Q: The target is a DUF370 domain-containing protein from Eubacteriales: MIYMYIHIGGDITLPSDKIIGIFDIEKTSVNKDVNDYLMKLQKQGRIYYVSYDMPKSFIVTKDYVYISNVSVFTLKRRFADNEIRSEI

The starting nanobody, numbered sequentially along its chain, is: QVQLQESGGGLVQAGGSLRLSCTTSGFTDSLFLVSWFRQAPGEEREFVGAILVGSGRTDYADSVKGRFTISRDNAKNTFYLQMNSLKTEDTAVYYCAAVGLLDFLRSGKYPYWGQGTQVTVSS

Folding the sequences together gives this model.
């Protein structure tokens, strides 16, 4: 049995089919709608920080948004290797 | 604007314990991370550990894992660093720092720092 899993930083590995989108923090951090969304999730306890290093990306799933120190470039390459499309 | 004040530092024998406090005031409702750092003379400031304010999840530098524990009190205005099995190399000024989610995402830096509290571990 083969499962496709993506390492997203720290000790966290996600099933690739749970990932809805991958976003670059630097490119999205000035967008008000994204910021409002993230603040709402924080109040709901649905933000997970995978490493306390400098954040580079956030990964959207149904249950949580994961803040990661892994770049979007690296995550997209991992998805391409696992034949999973990423979103912006 | 968030104000931080450390307390509880002092002189302790190697193998002993000490609990540091970080008291927060001001607009603290949006805090995302509270972290402890330390700096020995002539060295760069180093990460000790952090607590994710919402969930209470903690993480630590390898040098202190199993010996140090971060917690938050029921009043939610004070964060603690419990330091056990202290070693002479733990001697440093200890700082607490805090950041809100959006500020952290924009810069990865902590805009709010305490003044520091000295911990000295004697052999």

A: All structures and binding changes here are computed predictions, not lab measurements.

Q: The first candidate carries L101N and F104M in the binder's CDR3. L101 rests against target L38, M39 and Q42, and F104 against target Y49 and P55. How is the favourability of binding affected?

A: It is predicted to go down, and no reliable pose emerges. Polar asparagine may suit the greasy L38 and M39 poorly, though either mutation could be responsible.

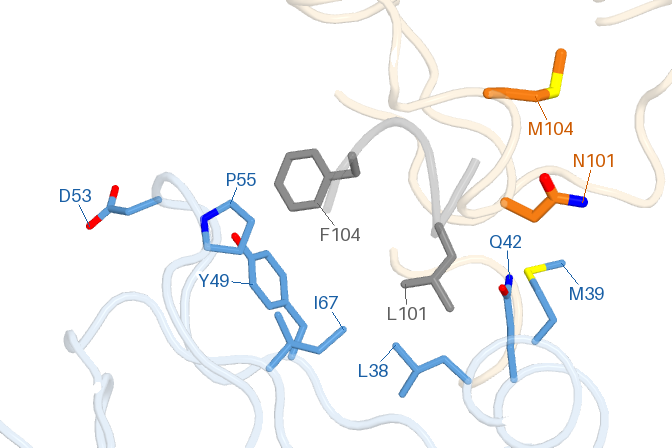
L101N and F104M are overlaid on the earlier pose near target L38, M39, Y49 and P55, with old side chains gray, new ones orange and target residues blue. Throughout, dashed lines are the polar contacts of just the one model drawn; the description keeps to bonds found in a majority of the models.

Q: Next are F104L and S107R, replacing that same ring and a CDR3 serine that grazes target M54. Should I expect binding to stay intact or change?

A: Expect a change for the worse. The binder's placement is uncertain, so contacts cannot show whether the lost ring or the added charge matters more.

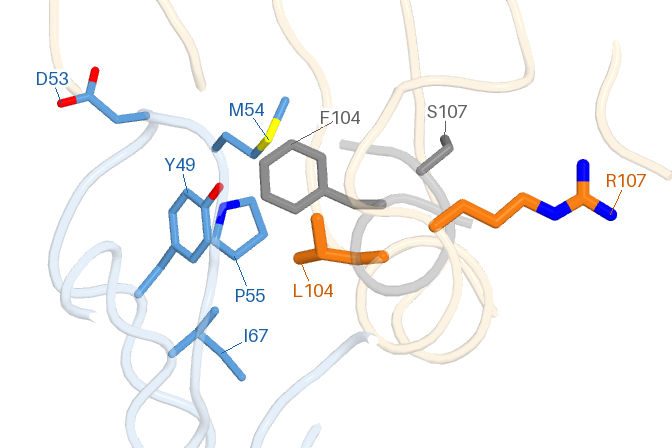
F104L and S107R are shown with target Y49, M54 and P55.

Q: Which direction does affinity move with R57L and L101Y? In CDR2, R57 lies against target Y48 and hydrogen-bonds to it and to the Y49 backbone, while its own backbone bonds to target Y52. L101 meets the target helix bearing L38.

A: Downward, in the prediction, with no dependable pose. Tyrosine may be too bulky against that helix, but its effect is not isolated.

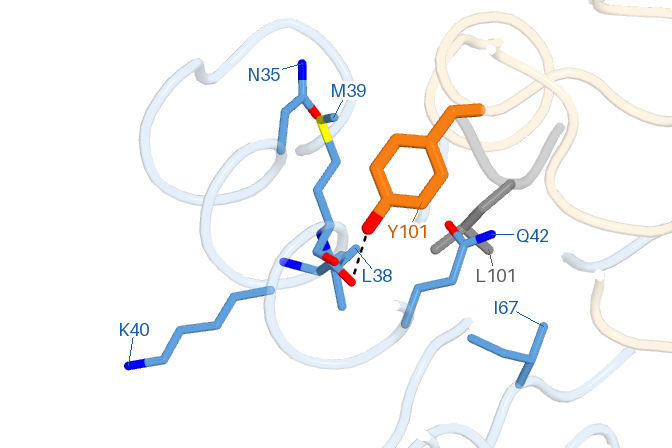
L101Y is shown beside target L38, M39 and Q42.

Q: In CDR3, L102 contacts target N35 and M39, while R106 brushes target S29 and N35. Would the binder bind better or worse after L102Y and R106Y?

A: Worse, as modelled, so the start remains the baseline. The complex is too uncertain to read, though the added rings might crowd the surface around N35.

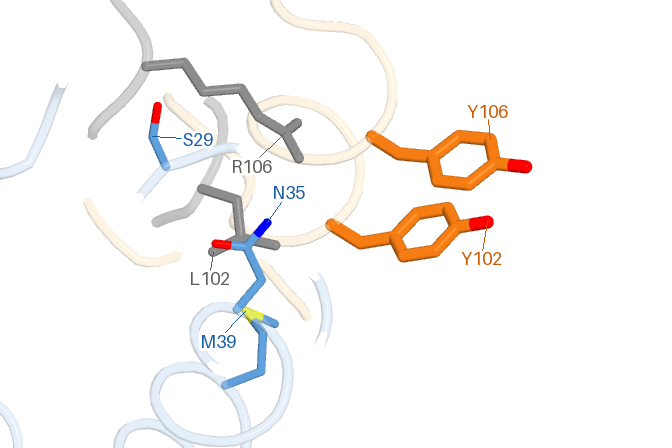
L102Y and R106Y are overlaid on the earlier pose near target S29, N35 and M39.

Q: What verdict would you give L52Q with F104L? Binder L52, in CDR2, only skims target I47, Y49 and Y52, and F104 sits against target Y49 and P55.

A: Favourable; predicted binding goes up, and this becomes the baseline. Binder Q52 lies against Y49 and hydrogen-bonds to its backbone, while L104 keeps the ring's partners. An amide satisfying a backbone group on the target strand plausibly helps, although neither mutation is tried alone.

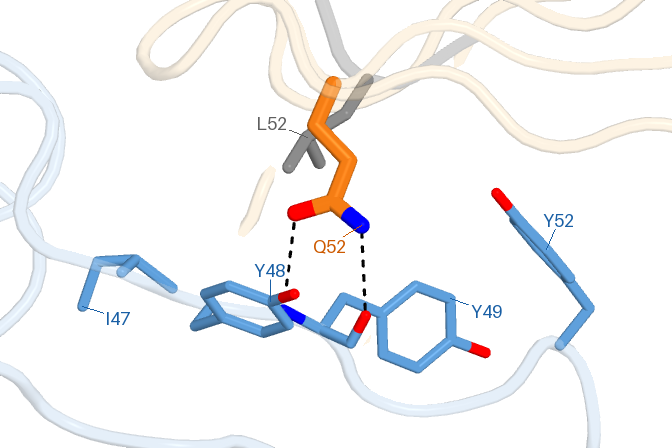
L52Q is shown with target I47, Y48, Y49 and Y52.

Q: In this baseline, binder R57 leans on target Y48 and hydrogen-bonds to it. What does R57V do to the favourability of binding?

A: It goes up in the prediction, and V57 is carried forward. Valine still touches Y48, without the hydrogen bond. A compact nonpolar side chain may cover the ring at less cost than holding a long, charged arginine in place.

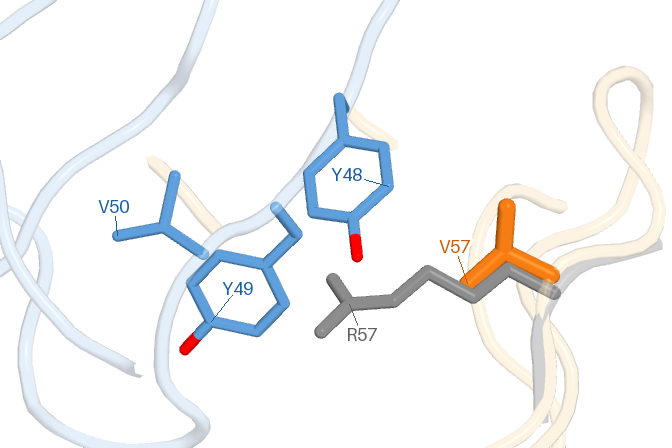
R57V is shown beside target Y48, Y49 and V50.

Q: Binder L102 touches target N35 and M39, and L104 touches target Y49 and P55. Would L102T with L104S leave binding intact?

A: No, predicted binding becomes far worse, and the pose is unresolved. Both leucines give way to smaller, polar residues, which probably strips nonpolar cover from the target.

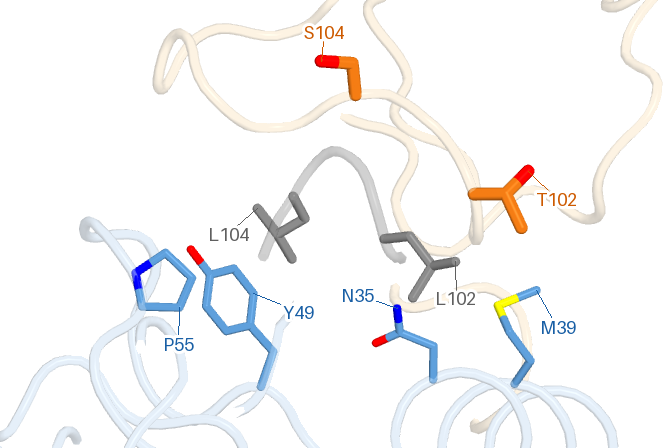
L102T and L104S are overlaid on the earlier pose near target N35, M39, Y49 and P55.

Q: Where does affinity move with F32L and G54Q? F32, in CDR1, nestles against target Q42, I47 and Y49; G54, in CDR2, hardly reaches target Q42 and G45.

A: Sharply downward, as computed, without a trustworthy placement. Leucine may underfill the ring's space, or glutamine may not fit where glycine does.

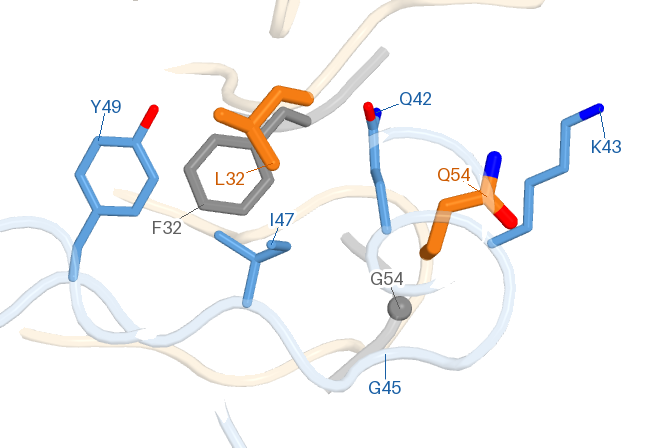
F32L and G54Q are shown with target Q42, G45, I47 and Y49.

Q: L33 in CDR1 contacts target Y49 and Y52, while V53 in CDR2 has no consistent partner. Is binding better or worse after L33S and V53Y?

A: Much worse, the prediction suggests, and no clear pose forms. Serine would offer those tyrosines little nonpolar surface, though a new ring at binder position 53 could also disturb CDR2.

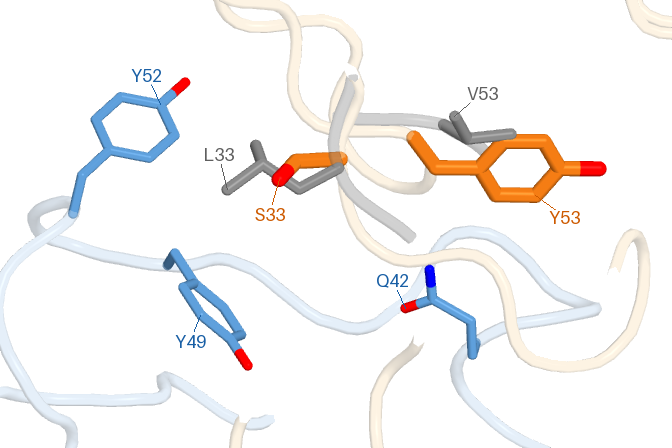
L33S and V53Y are shown with target Q42, Y49 and Y52.

Q: What is the verdict on F32H alone, changing the binder ring that meets target Q42, I47 and Y49?

A: Strongly unfavourable; predicted binding falls steeply. There is no reliable geometry to inspect, but histidine is smaller and more polar, so this site seems to need phenylalanine's size or hydrophobicity as well as a flat ring.

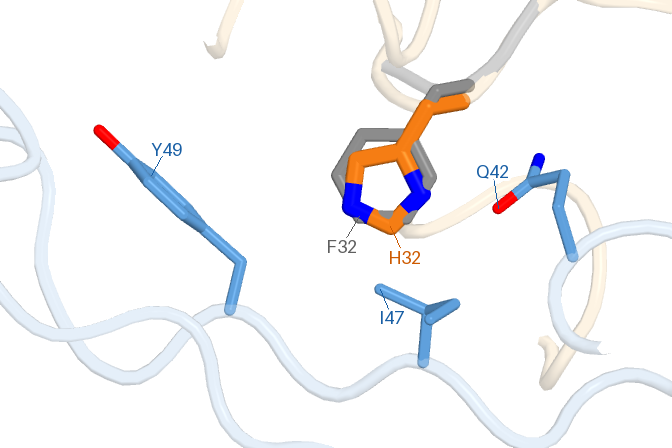
F32H is shown beside target Q42, I47 and Y49.

Q: How does L101M affect the favourability of binding, given that this binder leucine sits against target L38, M39 and Q42?

A: It drops a long way in the model, leaving the pose in doubt. Methionine is also nonpolar, so hydrophobicity alone seems insufficient. Leucine's branched shape may fit the helix better than a longer, more flexible chain.

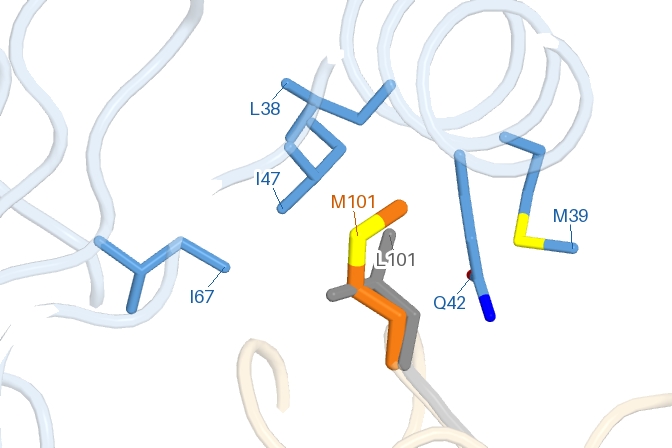
L101M is shown with target L38, M39, Q42, I47 and I67.

Q: Should I expect S55G with L102V to change binding? S55, in CDR2, lightly touches target G45 and I47, and L102 rests on target N35 and M39.

A: Yes, expect it to be much worse. G55 has no stable contact, while V102 keeps leucine's partners. Elsewhere, binder A50, Q52 and L104 lose their packing against target Y52, Y49 and P55, respectively. The shorter valine or a looser CDR2 may shift the whole binder.

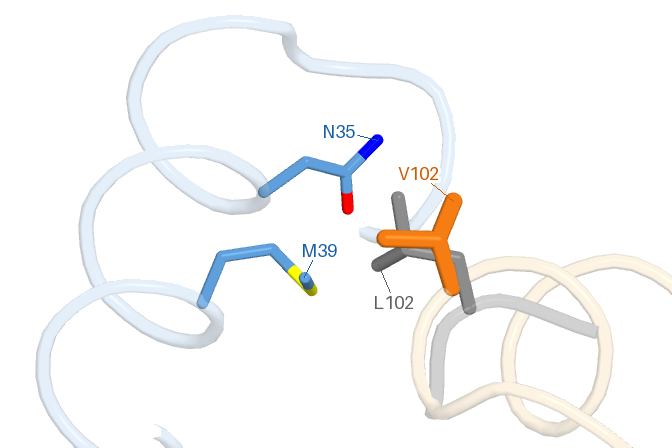
L102V is shown beside target N35 and M39.

Q: L31, in CDR1, makes a backbone hydrogen bond to target Q42, and binder S107 just reaches target M54. Which way does affinity go with L31I and S107R?

A: Downward, by prediction. I31 keeps the backbone bond and R107 still only grazes M54, so the contacts do not explain the decline.

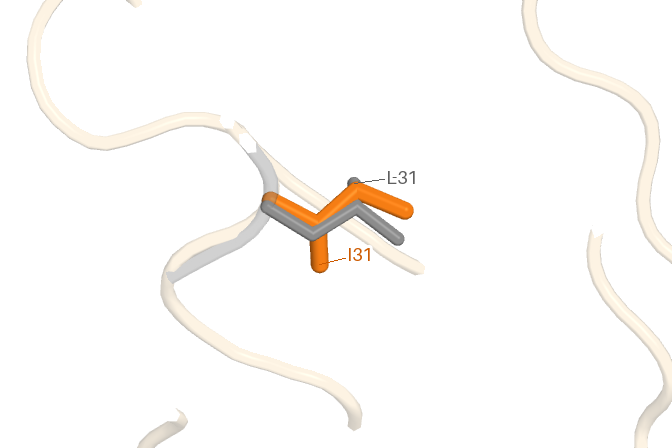
L31I is shown with no target residue close enough to draw.

Q: Would the binder do better or worse with D59Y and G108M? D59, in CDR2, touches target Y52; G108, in CDR3, skims target M54 and P55.

A: Better, as predicted, and both mutations join the baseline. Y59 contacts target Y49, S51 and Y52 and hydrogen-bonds to the Y49 backbone. M108 stretches along the target loop from Y52 to P55. Binder Q52 gains a hydrogen bond to the target I47 backbone, and binder Y110 one to target Y52, although Q52 loses its packing against Y49 and L104 against P55. Both larger side chains probably fill unused space, but their contributions are not separated.

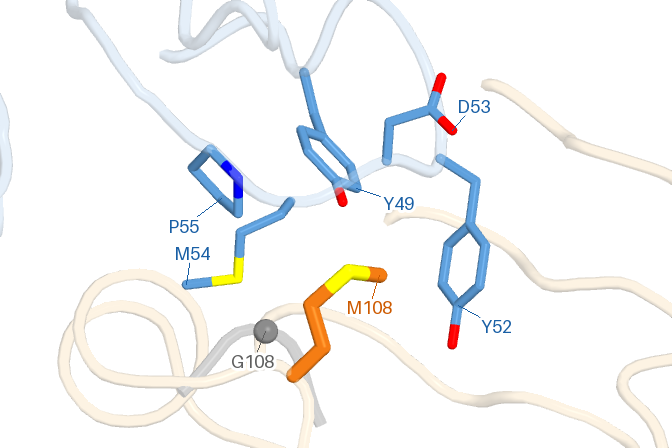
G108M is shown with target Y49, Y52, D53, M54 and P55.

Q: Binder Q52 now bonds to the target backbone at I47 and Y49, and Y59 bonds to it at Y49 while touching Y49, S51 and Y52. How would you judge Q52L with Y59W?

A: Very unfavourable; modelled binding falls far, with no settled pose. Leucine cannot make glutamine's side-chain hydrogen bonds, and tryptophan is bulkier than tyrosine and lacks its hydroxyl. Either could loosen the hold on the target strand.

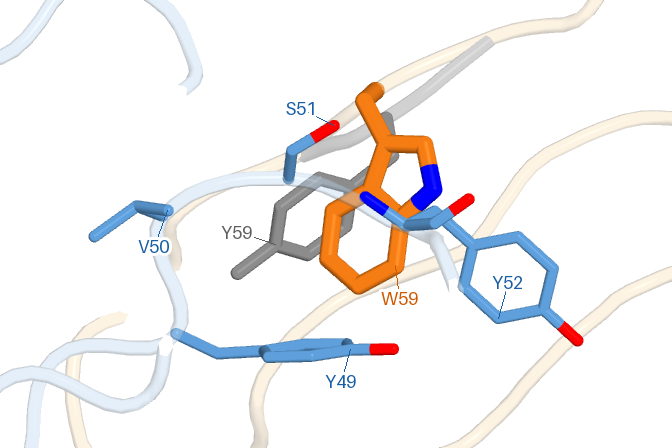
Y59W is overlaid on the earlier pose near target Y49, V50, S51 and Y52.

Q: What happens to the favourability of binding with L31R and L104Y? Binder L31 has its backbone bond to target Q42, and L104 lies against target Y49.

A: It is predicted to fall greatly, and the binder cannot be placed with confidence. Tyrosine might crowd the area that M108 now occupies. Arginine could in principle keep a backbone bond, but may still contribute to the loss.

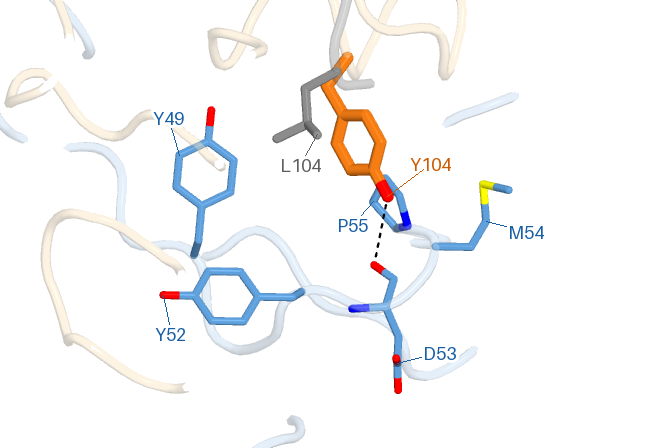
L104Y is shown with target Y49, Y52, M54 and P55.

Q: Does binding stay intact with Y59L and L102S? Binder Y59 engages target Y49, S51 and Y52, and L102 covers target N35 and M39.

A: It is predicted to change greatly for the worse. L59 touches target Y49, V50 and S51 without the backbone bond, and S102 scarcely reaches N35 and M39. Binder L33, A50 and M108 all lose their packing against target Y52, suggesting that Y59 helps hold that ring in place, though the serine may share the blame.

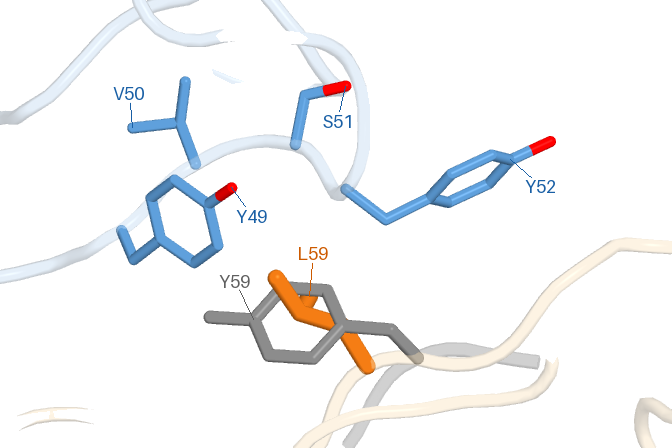
Y59L is shown beside target Y49, V50, S51 and Y52.

Q: Binder M108 runs along target Y52, D53, M54 and P55. Which direction does affinity take with M108E?

A: Steeply downward, in the model. E108 keeps contact only with M54. A carboxylate is probably costly to bury against this loop and may be repelled by target D53.

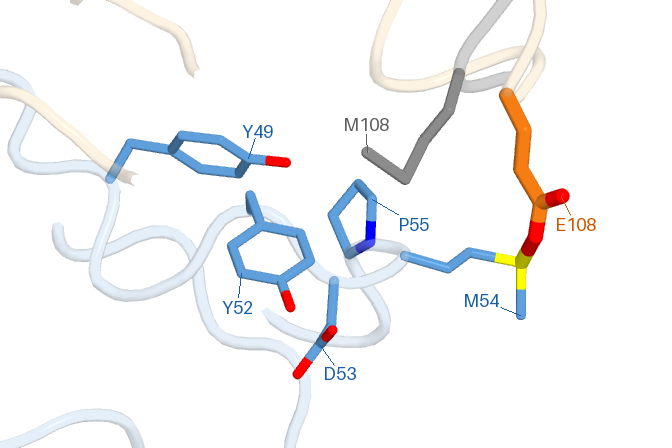
M108E is shown with target Y52, D53, M54 and P55.

Q: Which candidate is best overall?

A: The one carrying L52Q, R57V, D59Y, F104L and G108M, which has a confidently modelled interface and is predicted to bind far better than the start: QVQLQESGGGLVQAGGSLRLSCTTSGFTDSLFLVSWFRQAPGEEREFVGAIQVGSGVTYYADSVKGRFTISRDNAKNTFYLQMNSLKTEDTAVYYCAAVGLLDLLRSMKYPYWGQGTQVTVSS

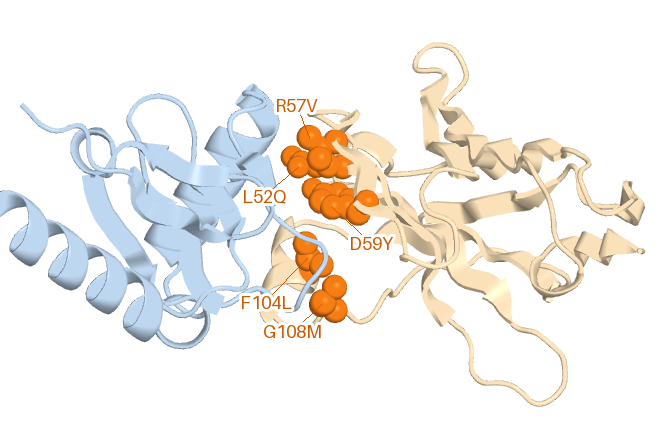
The whole final complex is shown with the target pale blue, the binder pale orange and side chains that differ from the start as orange spheres.

Q: What does this target want from a binder?

A: The predictions favour closely fitted nonpolar side chains, together with hydrogen bonds to the backbone of a target strand. Binder L101 and L102 cover the target helix from N35 to Q42, L105 meets target I25, P55 and I67, and F32 sits among target Q42, I47 and Y49.

Along that strand, the favoured binder has Q52 and Y59 to make the backbone bonds, a compact V57 against target Y48, and L104 against target Y49. Binder L33, F47, A50, Y59 and Y110 surround target Y52, and a long, uncharged M108 follows the loop onward to P55.

The clearest things to avoid, from single mutations, are histidine at binder position 32, methionine at 101 and glutamate at 108. Paired mutations also argue, less directly, against shrinking L102, putting serine at 33 or 104, or giving up the hydrogen-bonding groups of Q52 and Y59.